Designing a nanobody for a Streptomyces heme-binding protein

The binder covers a patch of helix and neighboring loop on a heme-binding protein from Streptomyces, a surface that mixes charged side chains with small ones. Our structures and changes in binding all come from computation, and no measurement confirms them.

The target sequence: MSNIYQPVLISHQAALQIVTSVIAEGSRRGLRLVATVVDPSLQVVAFCRADGANPLNAGSSRRAAKTACADDRPSGWMSDHDAIVLALAAGNEETNMRGGLPIRFDGVLVGGLGVGGAAPDDNEAVARAALSSVDADDPMSVA

The starting nanobody: QVQLVESGGGLVQPGRSLRLSCAASGYTISDGSMAWYRQAPGKQRELVASIGTQGKTKYADSVKGRFTISRDNGKNTVYLQMNSLKPEDTAVYYCNVRFAGYWGQGTQVTVSS

Folding the sequences together gives this model.
């Protein structure tokens, strides 16, 4: 066993393409969205806010990205009760809002994407579409 | 408004070839993963082939070696070359931007003697 390990992280080029794709897909749907990509250490790699988007969604997109990456699953899986308890316990760093998706390439988790600014189903749908722009794995196909 | 228009379907005998085209407007096909799906009567829609933004292709096992997906970014068009057609390839073929929910209306392919 080694005393060190080497994580695989999303590149800034892929992260920038993803957030750009979120904004473009939002525009096609008439939505003003916000997108955040984090790496596995939950540090922001890329962020973009569409002109005219509600600036409060910057936090929503960031928390969704962190939650999906940390849990390695789409955000929004908690019961309503646990969502409140965990938000308080985590100091508002986690969210049960849909719109967060893990980012994987060939089965390897490399980060998380969070989308805010629309209804939860729309945020998630745009997030899924944006992952197509970099040929990431479909996070919604996990059985 | 995103529009995908398929063409090139028809009735052909087994062993023959067809080339399907999907012309896109309102969406730049180089921005996402493009796919062909098919749906035979009474069956669920299934992925036939996909092509990623970097050119990586994937195929259903039933069509590997016979079908080839490609695209022409200059014409904003996706193609499916279907060789050695079999009766089981009979279906409506749909063009799709993967994960984004944009679908064409479909083109019928019928393989029958």
């Amino acid at each position: 066993m080694s005393n060190i390990y080497q994580p695989v992280l999303i590149s800034h080029q892929a992260a920038l393409q993803i957030v750009t794709s979120v904004i473009a897909e939002g525009s096609r749907r008439g939505l003003r969205l916000v997108a955040t990509v984090v790496d596995p250490s939950l540090q922001v790699v890329a962020f973009c806010r569409a002109d005219g988007a509600n600036p409060l969604n910057a936090g929503s997109s960031r928390r969704a990205a962190k939650t999906a990456c940390a849990d390695d699953r789409p955000s929004g899986w908690m019961s309503d009760h646990d969502a409140i308890v965990l938000a308080l316990a985590a100091g508002n760093e986690e969210t049960n809002m849909r719109g967060g998706l893990p980012i994987r390439f060939d089965g390897v988790l490399v980060g998380g994407l969070g989308v805010g600014g629309a209804a939860p189903d729309d945020n998630e749908a745009v997030a899924r579409a944006a992952l197509s722009s970099v040929d990431a794995d479909d996070p919604m196909s996990v059985a | 408004q995103v529009q995908l228009v398929e063409s090139g379907g028809g009735l052909v005998q087994p062993g023959r070839s067809l080339r399907l085209s999907c012309a896109a407007s309102g969406y730049t096909i180089s921005d996402g993963s493009m796919a062909w799906y098919r749906q035979a009567p009474g069956k669920q829609r299934e992925l036939v082939a996909s092509i990623g933004t970097q050119g990586k292709t994937k195929y259903a096992d039933s069509v590997k070696g016979r079908f080839t997906i490609s695209r022409d970014n200059g014409k904003n068009t996706v193609y499916l070359q279907m060789n050695s057609l079999k009766p089981e390839d009979t279906a409506v073929y749909y063009c799709n931007v993967r994960f984004a929910g944009y679908w064409g209306q479909g083109t019928q392919v019928t393989v029958s003697s």

Numbering runs sequentially along each chain, following no antibody scheme. Every edit is to the binder, whose loops CDR1, CDR2 and CDR3 face the target. The starting design is our first running best.

Suppose the running best acquires Q54K, K58R and F99M. Which way does binding move? Result: upward, most likely. In CDR3, flexible Met99 keeps phenylalanine's packing against target Arg128, Ser132 and Asp138, and adds Leu131 and a backbone hydrogen bond with Ala129. In CDR2, Arg58 forms a salt bridge to target Asp106 where lysine had no steady partner, while Lys54 loses glutamine's backbone bond to target Asp135. The edits share the credit and carry forward.

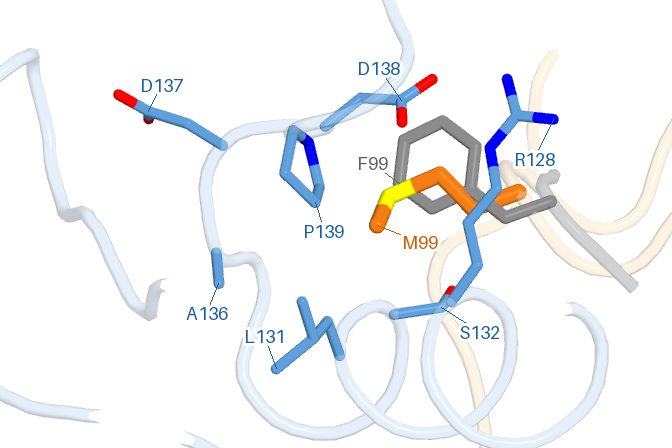
F99M near Arg128, Leu131, Ser132 and Asp138, with the old side chain gray, the new one orange and these target residues blue. Here and below, any dashes link polar atoms that lie close in one sampled model; the discussion ignores those that don't recur across predictions.

Do M99F and A100L do anything to binding? Result: yes, they are predicted to weaken it. Leu100 adds packing on target Glu25 and Val126, but Phe99 gives up Leu131 and the backbone bond with Ala129. Binder Ser33 also loses its bonds to target Ser132, and Arg58 its salt bridge. The extra bulk may unseat the other loops, so we keep neither edit.

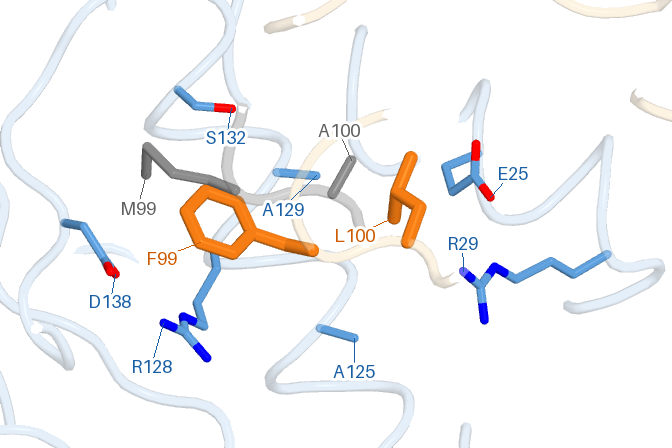
M99F and A100L with target Glu25, Arg29, Arg128 and Ala129.

True or false: the G32S, S33T variant binds less tightly than the running best. Result: false; it is predicted to bind more tightly. In CDR1, Ser32 packs on target Ser132, which glycine only grazed. Thr33 keeps serine's backbone bonds, and its hydroxyl adds bonds to the backbone of target Ser132 and to Asp135. Although binder Thr53 loses a backbone bond to that aspartate, Arg58 and Arg98 both gain salt bridges to it. Both edits stay.

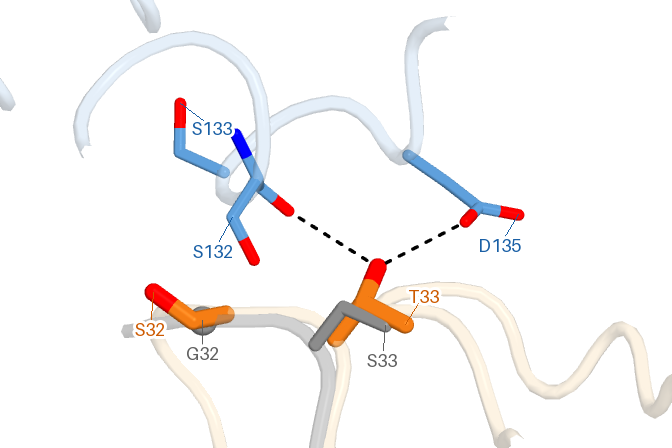
S33T and G32S with target Ser132, Ser133 and Asp135.

Where would T33R, T53Q and M99Q send binding? Result: sharply downward, by prediction. No reliable pose emerges, so here, as in any such case, there are no new contacts to read and explanations are inferences. Arginine may be too long for Thr33's close hydrogen bonds, while glutamines replace Thr53 against target Ser133 and the nonpolar Met99 against target Leu131. We discard the set.

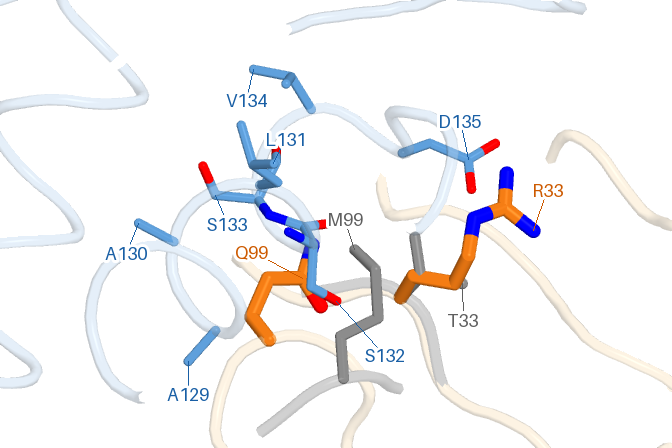
M99Q and T33R, overlaid on the earlier pose, with target Leu131, Ser132 and Asp135.

Do D31E, S32G and T53P affect binding at all? Result: yes, they are expected to strengthen it. Pro53 packs on target Ser133 without threonine's hydrogen bond, Glu31 and Gly32 only brush the target, and Thr33 gains packing on target Asp135. These contacts hardly explain the gain, though proline may stiffen CDR2 in a useful shape. This becomes the running best.

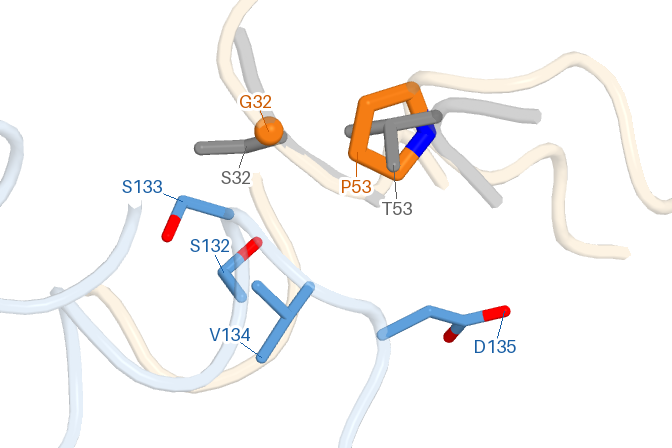
T53P and S32G with target Ser132, Ser133 and Asp135.

True or false: Y27D, G32M and Y102Q loosen binding. Result: true, and the predicted loss is large. Tyr27 in CDR1 lay against target Arg28, and Tyr102 in CDR3 packed on and hydrogen-bonded to target Glu25. Losing both rings while enlarging Gly32 leaves no credible pose, and the running best stands.

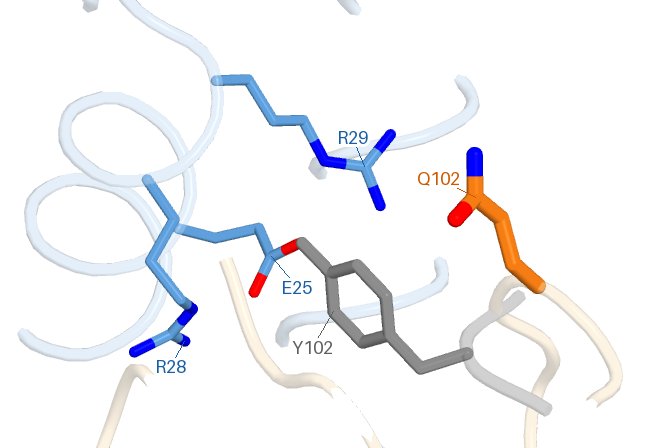
Y102Q, overlaid on the earlier pose, with target Glu25, Arg28 and Arg29.

If the running best takes on P53L and K56Y, which way does binding go? Result: far down, most likely, with no settled pose. Leucine gives up proline's rigidity beside target Ser133, and tyrosine removes a positive charge that skirted target Asp106 and Asp135. Either could matter, and neither is kept.

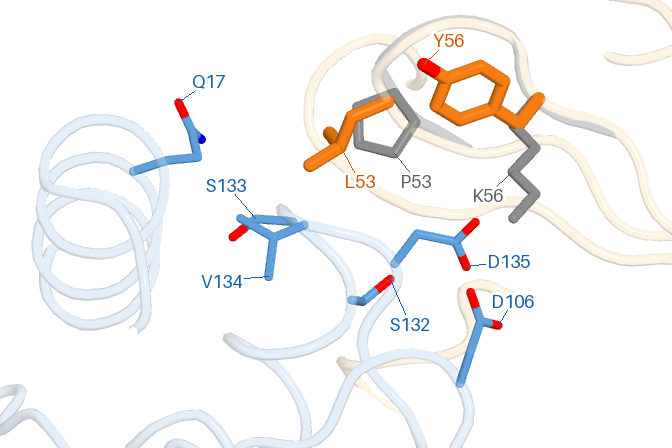
P53L and K56Y, overlaid on the earlier pose, with target Asp106, Ser133 and Asp135.

Do G32L and G52V make any difference? Result: yes, predicted binding is much weaker, and we drop them. The binder's glycines barely met the target, Gly32 at Ser132 and Ser133, Gly52 at Asp135. Yet the variant finds no dependable pose, perhaps because branched side chains prevent a close approach.

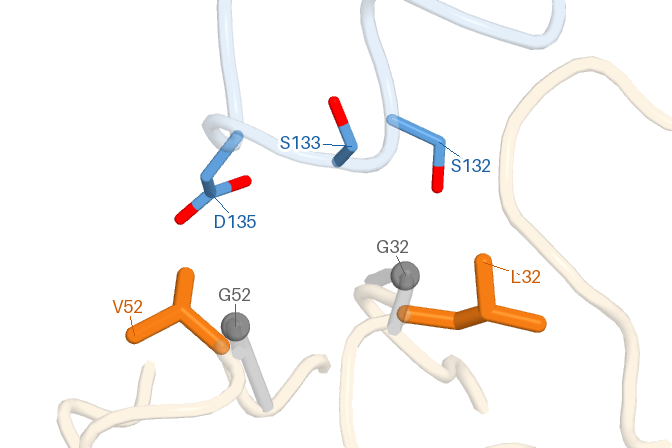
G32L and G52V, overlaid on the earlier pose, with target Ser132, Ser133 and Asp135.

True or false: the R58Q, V97E, A100S variant holds the target less tightly. Result: true, far less in the model, which cannot place it reliably. Glutamine cannot replace Arg58's salt bridge to target Asp135. Glu97 brings negative charge near target Ser132, and Ser100 puts a hydroxyl where alanine packed on target Ala129. None is retained.

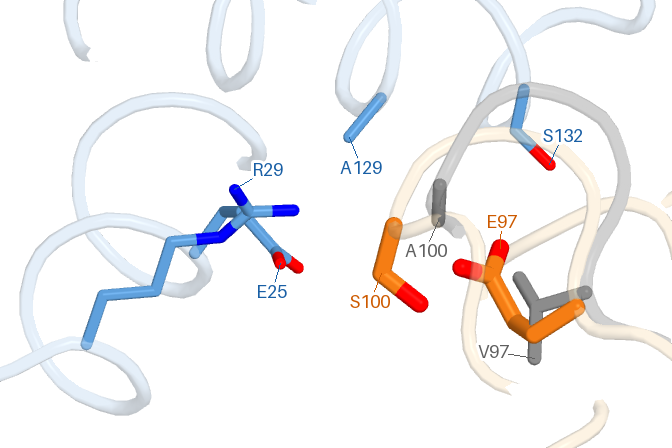
A100S and V97E, overlaid on the earlier pose, with target Arg29, Ala129 and Ser132.

Imagine adding T33R, M99I and Y102E. Where does binding head? Result: steeply downward, we expect, and the pose is uncertain. Thr33's hydroxyl goes, branched isoleucine may not follow methionine's path to target Leu131, and Glu102 could repel target Glu25, tyrosine's former partner. The running best holds.

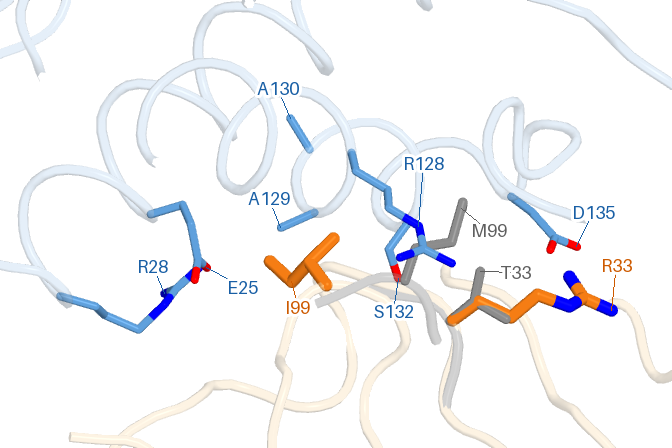
M99I and T33R, overlaid on the earlier pose, with target Arg128, Ser132 and Asp135.

Does binding respond to G32A, R98D and M99F? Result: yes, it is computed to weaken greatly, without a trustworthy pose. Arg98 bonded to target Ser132, Asp135 and Ala136, and aspartate would set like charge against Asp135. That reversal is a plausible culprit, but the added bulk at binder positions 32 and 99 may contribute. All are set aside.

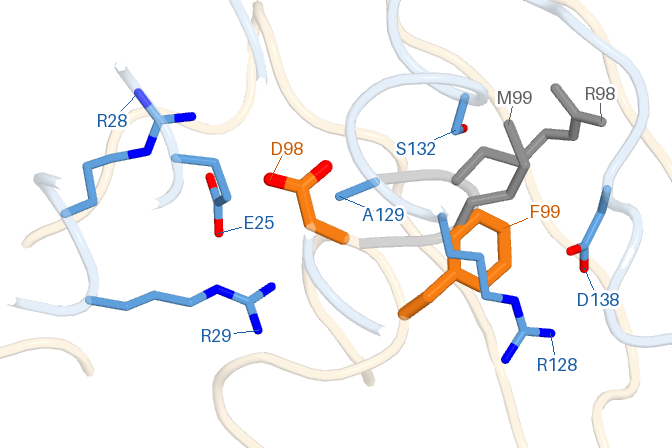
M99F and R98D with target Arg128, Ser132 and Asp138.

True or false: Y27D with R58F lowers affinity. Result: true, by a wide predicted margin, so neither stays. Asp27 might seem a natural partner for target Arg28, but it sacrifices tyrosine's broad packing face, and Phe58 has no charge to offer target Asp135. No convincing pose remains.

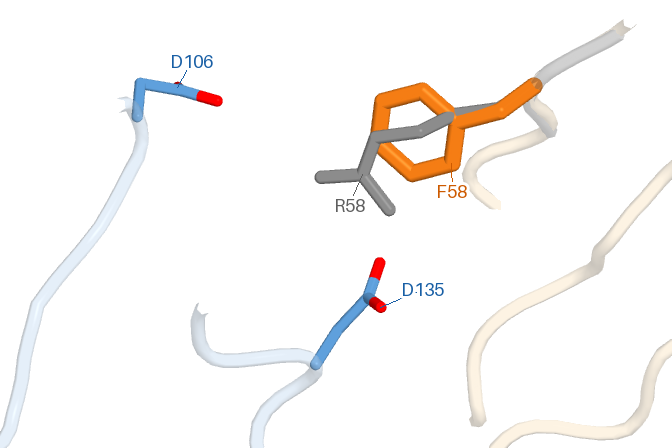
R58F, overlaid on the earlier pose, with target Asp106 and Asp135.

Which direction would Y27I, G52H and R58K push binding? Result: strongly downward, most likely, leaving the pose unresolved. Lysine keeps the charge, though it had no steady contact at position 58 in the starting design. Isoleucine lacks tyrosine's flat face for target Arg28, and His52 may crowd target Asp135. We keep the running best.

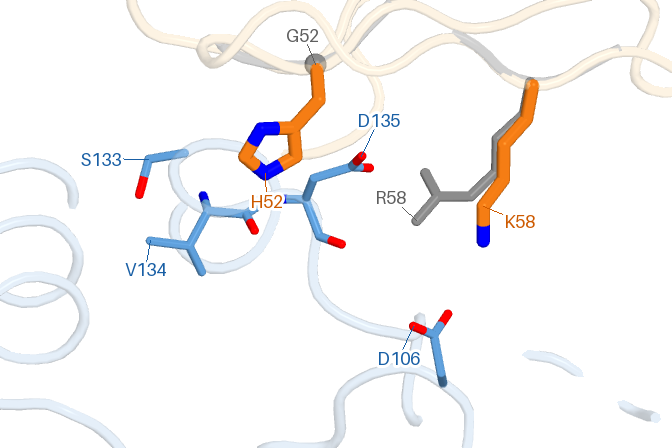
R58K and G52H, overlaid on the earlier pose, with target Asp106 and Asp135.

Do P53G, R58G and Y102F change binding? Result: yes, the model has it much weaker, with no firm pose. The glycines remove packing on target Ser133 and the salt bridge to Asp135, and probably loosen CDR2. Phe102 lacks the hydroxyl to bond with target Glu25. These edits go no further.

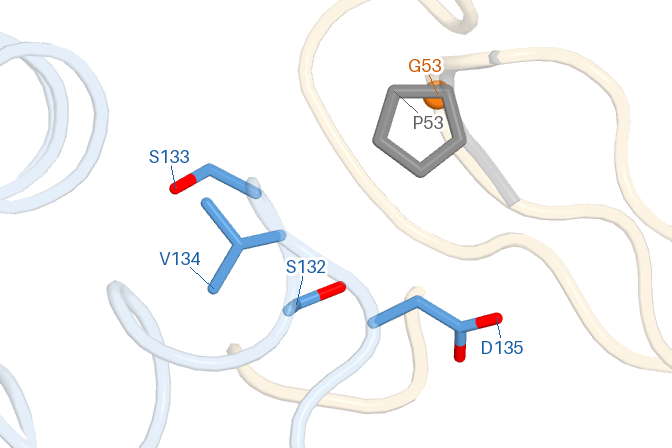
P53G, overlaid on the earlier pose, with target Ser133 and Asp135.

True or false: the Y27L, G32R, G52E variant binds more weakly. Result: true, much more weakly by prediction, and we reject it. Leucine replaces the ring on target Arg28, Arg32 may crowd target Ser132, and Glu52 could repel target Asp135. Without a reliable pose, we cannot separate these effects.

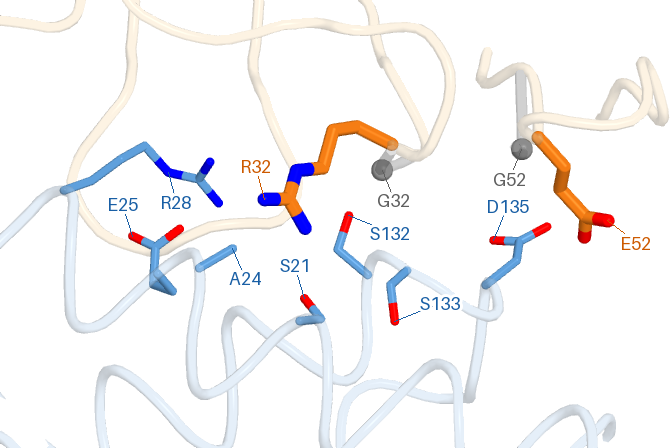
G52E and G32R, overlaid on the earlier pose, with target Ser132, Ser133 and Asp135.

Given R58S, M99L and Y102F, which way would binding shift? Result: far downward, probably, with the pose in doubt. Leu99 and Phe102 look conservative, but they change the shape against target Leu131 and remove the hydrogen bond to Glu25, while Ser58 forfeits the salt bridge to target Asp135. None carries forward.

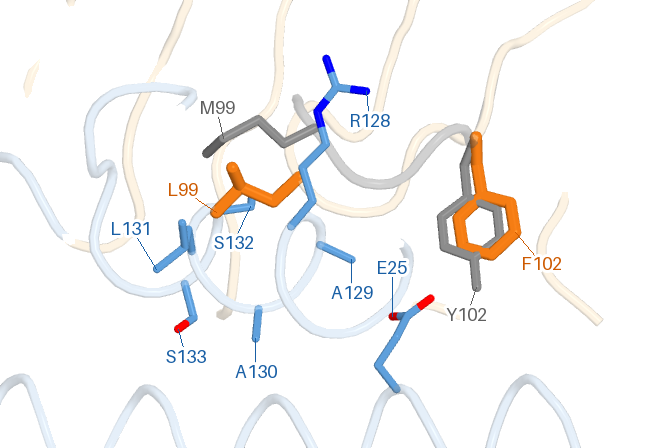
M99L and Y102F, overlaid on the earlier pose, with target Glu25, Arg128 and Leu131.

Do T33I, R58K and R98Y matter for binding? Result: yes, they are predicted to weaken it severely, and no pose is secure. All three replace partners of target Asp135: isoleucine has no hydroxyl, lysine offers fewer hydrogen-bond donors than arginine, and tyrosine has no charge. The running best is unchanged.

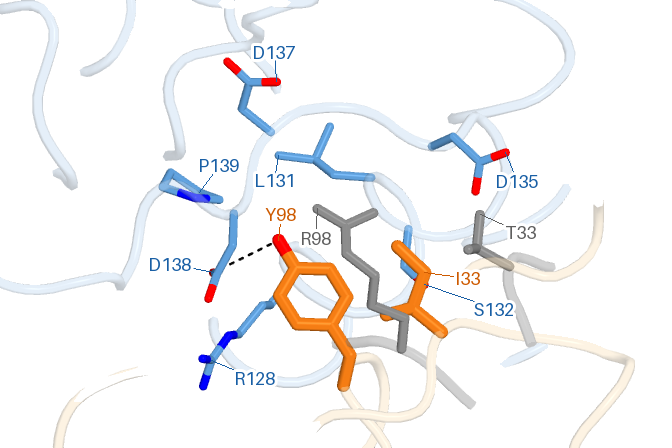
R98Y and T33I with target Ser132, Asp135 and Asp138.

True or false: G32L with G52R reduces binding. Result: true, and the computed drop is large, with no dependable pose. Arg52 could in principle pair with target Asp135, which glycine only grazed, but it may lack room, as may Leu32 beside target Ser132. Both are discarded.

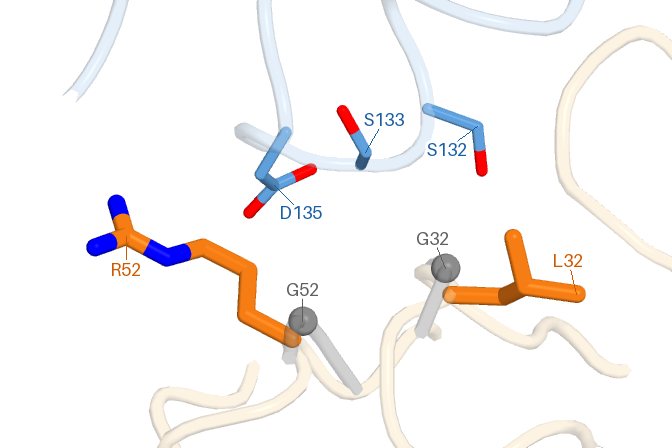
G52R and G32L, overlaid on the earlier pose, with target Ser132, Ser133 and Asp135.

The best design overall carries D31E, S33T, T53P, Q54K, K58R and F99M. It is predicted to bind far better than the start, with a confidently modelled interface.

Its sequence: QVQLVESGGGLVQPGRSLRLSCAASGYTISEGTMAWYRQAPGKQRELVASIGPKGKTRYADSVKGRFTISRDNGKNTVYLQMNSLKPEDTAVYYCNVRMAGYWGQGTQVTVSS

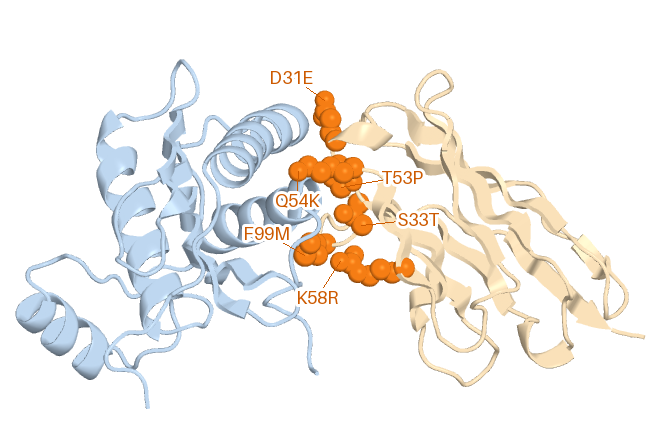
The whole final complex, with the target pale blue, the binder pale orange and side chains that differ from the start as orange spheres.

So what does this target want? Because edits came in groups, no single position's contribution is isolated. The predictions favor surrounding target Asp135 with a small hydroxyl, binder Thr33, and positive charges, Arg58 and Arg98, with Thr33 and Arg98 also bonding to target Ser132. They favor compact Pro53 on target Ser133, and flexible, nonpolar Met99 across target Arg128, Leu131, Ser132 and Asp138. Small Ala100 packs on target Ala129 and bonds through its backbone to Arg29, while Tyr27 and Tyr102 cover target Arg28 and Glu25.

The predictions argue against stripping those tyrosines, removing positive charge around target Asp135, or placing acids opposite the target's acids. They also favor leaving room, with glycine or serine at binder position 32 and glycine at 52.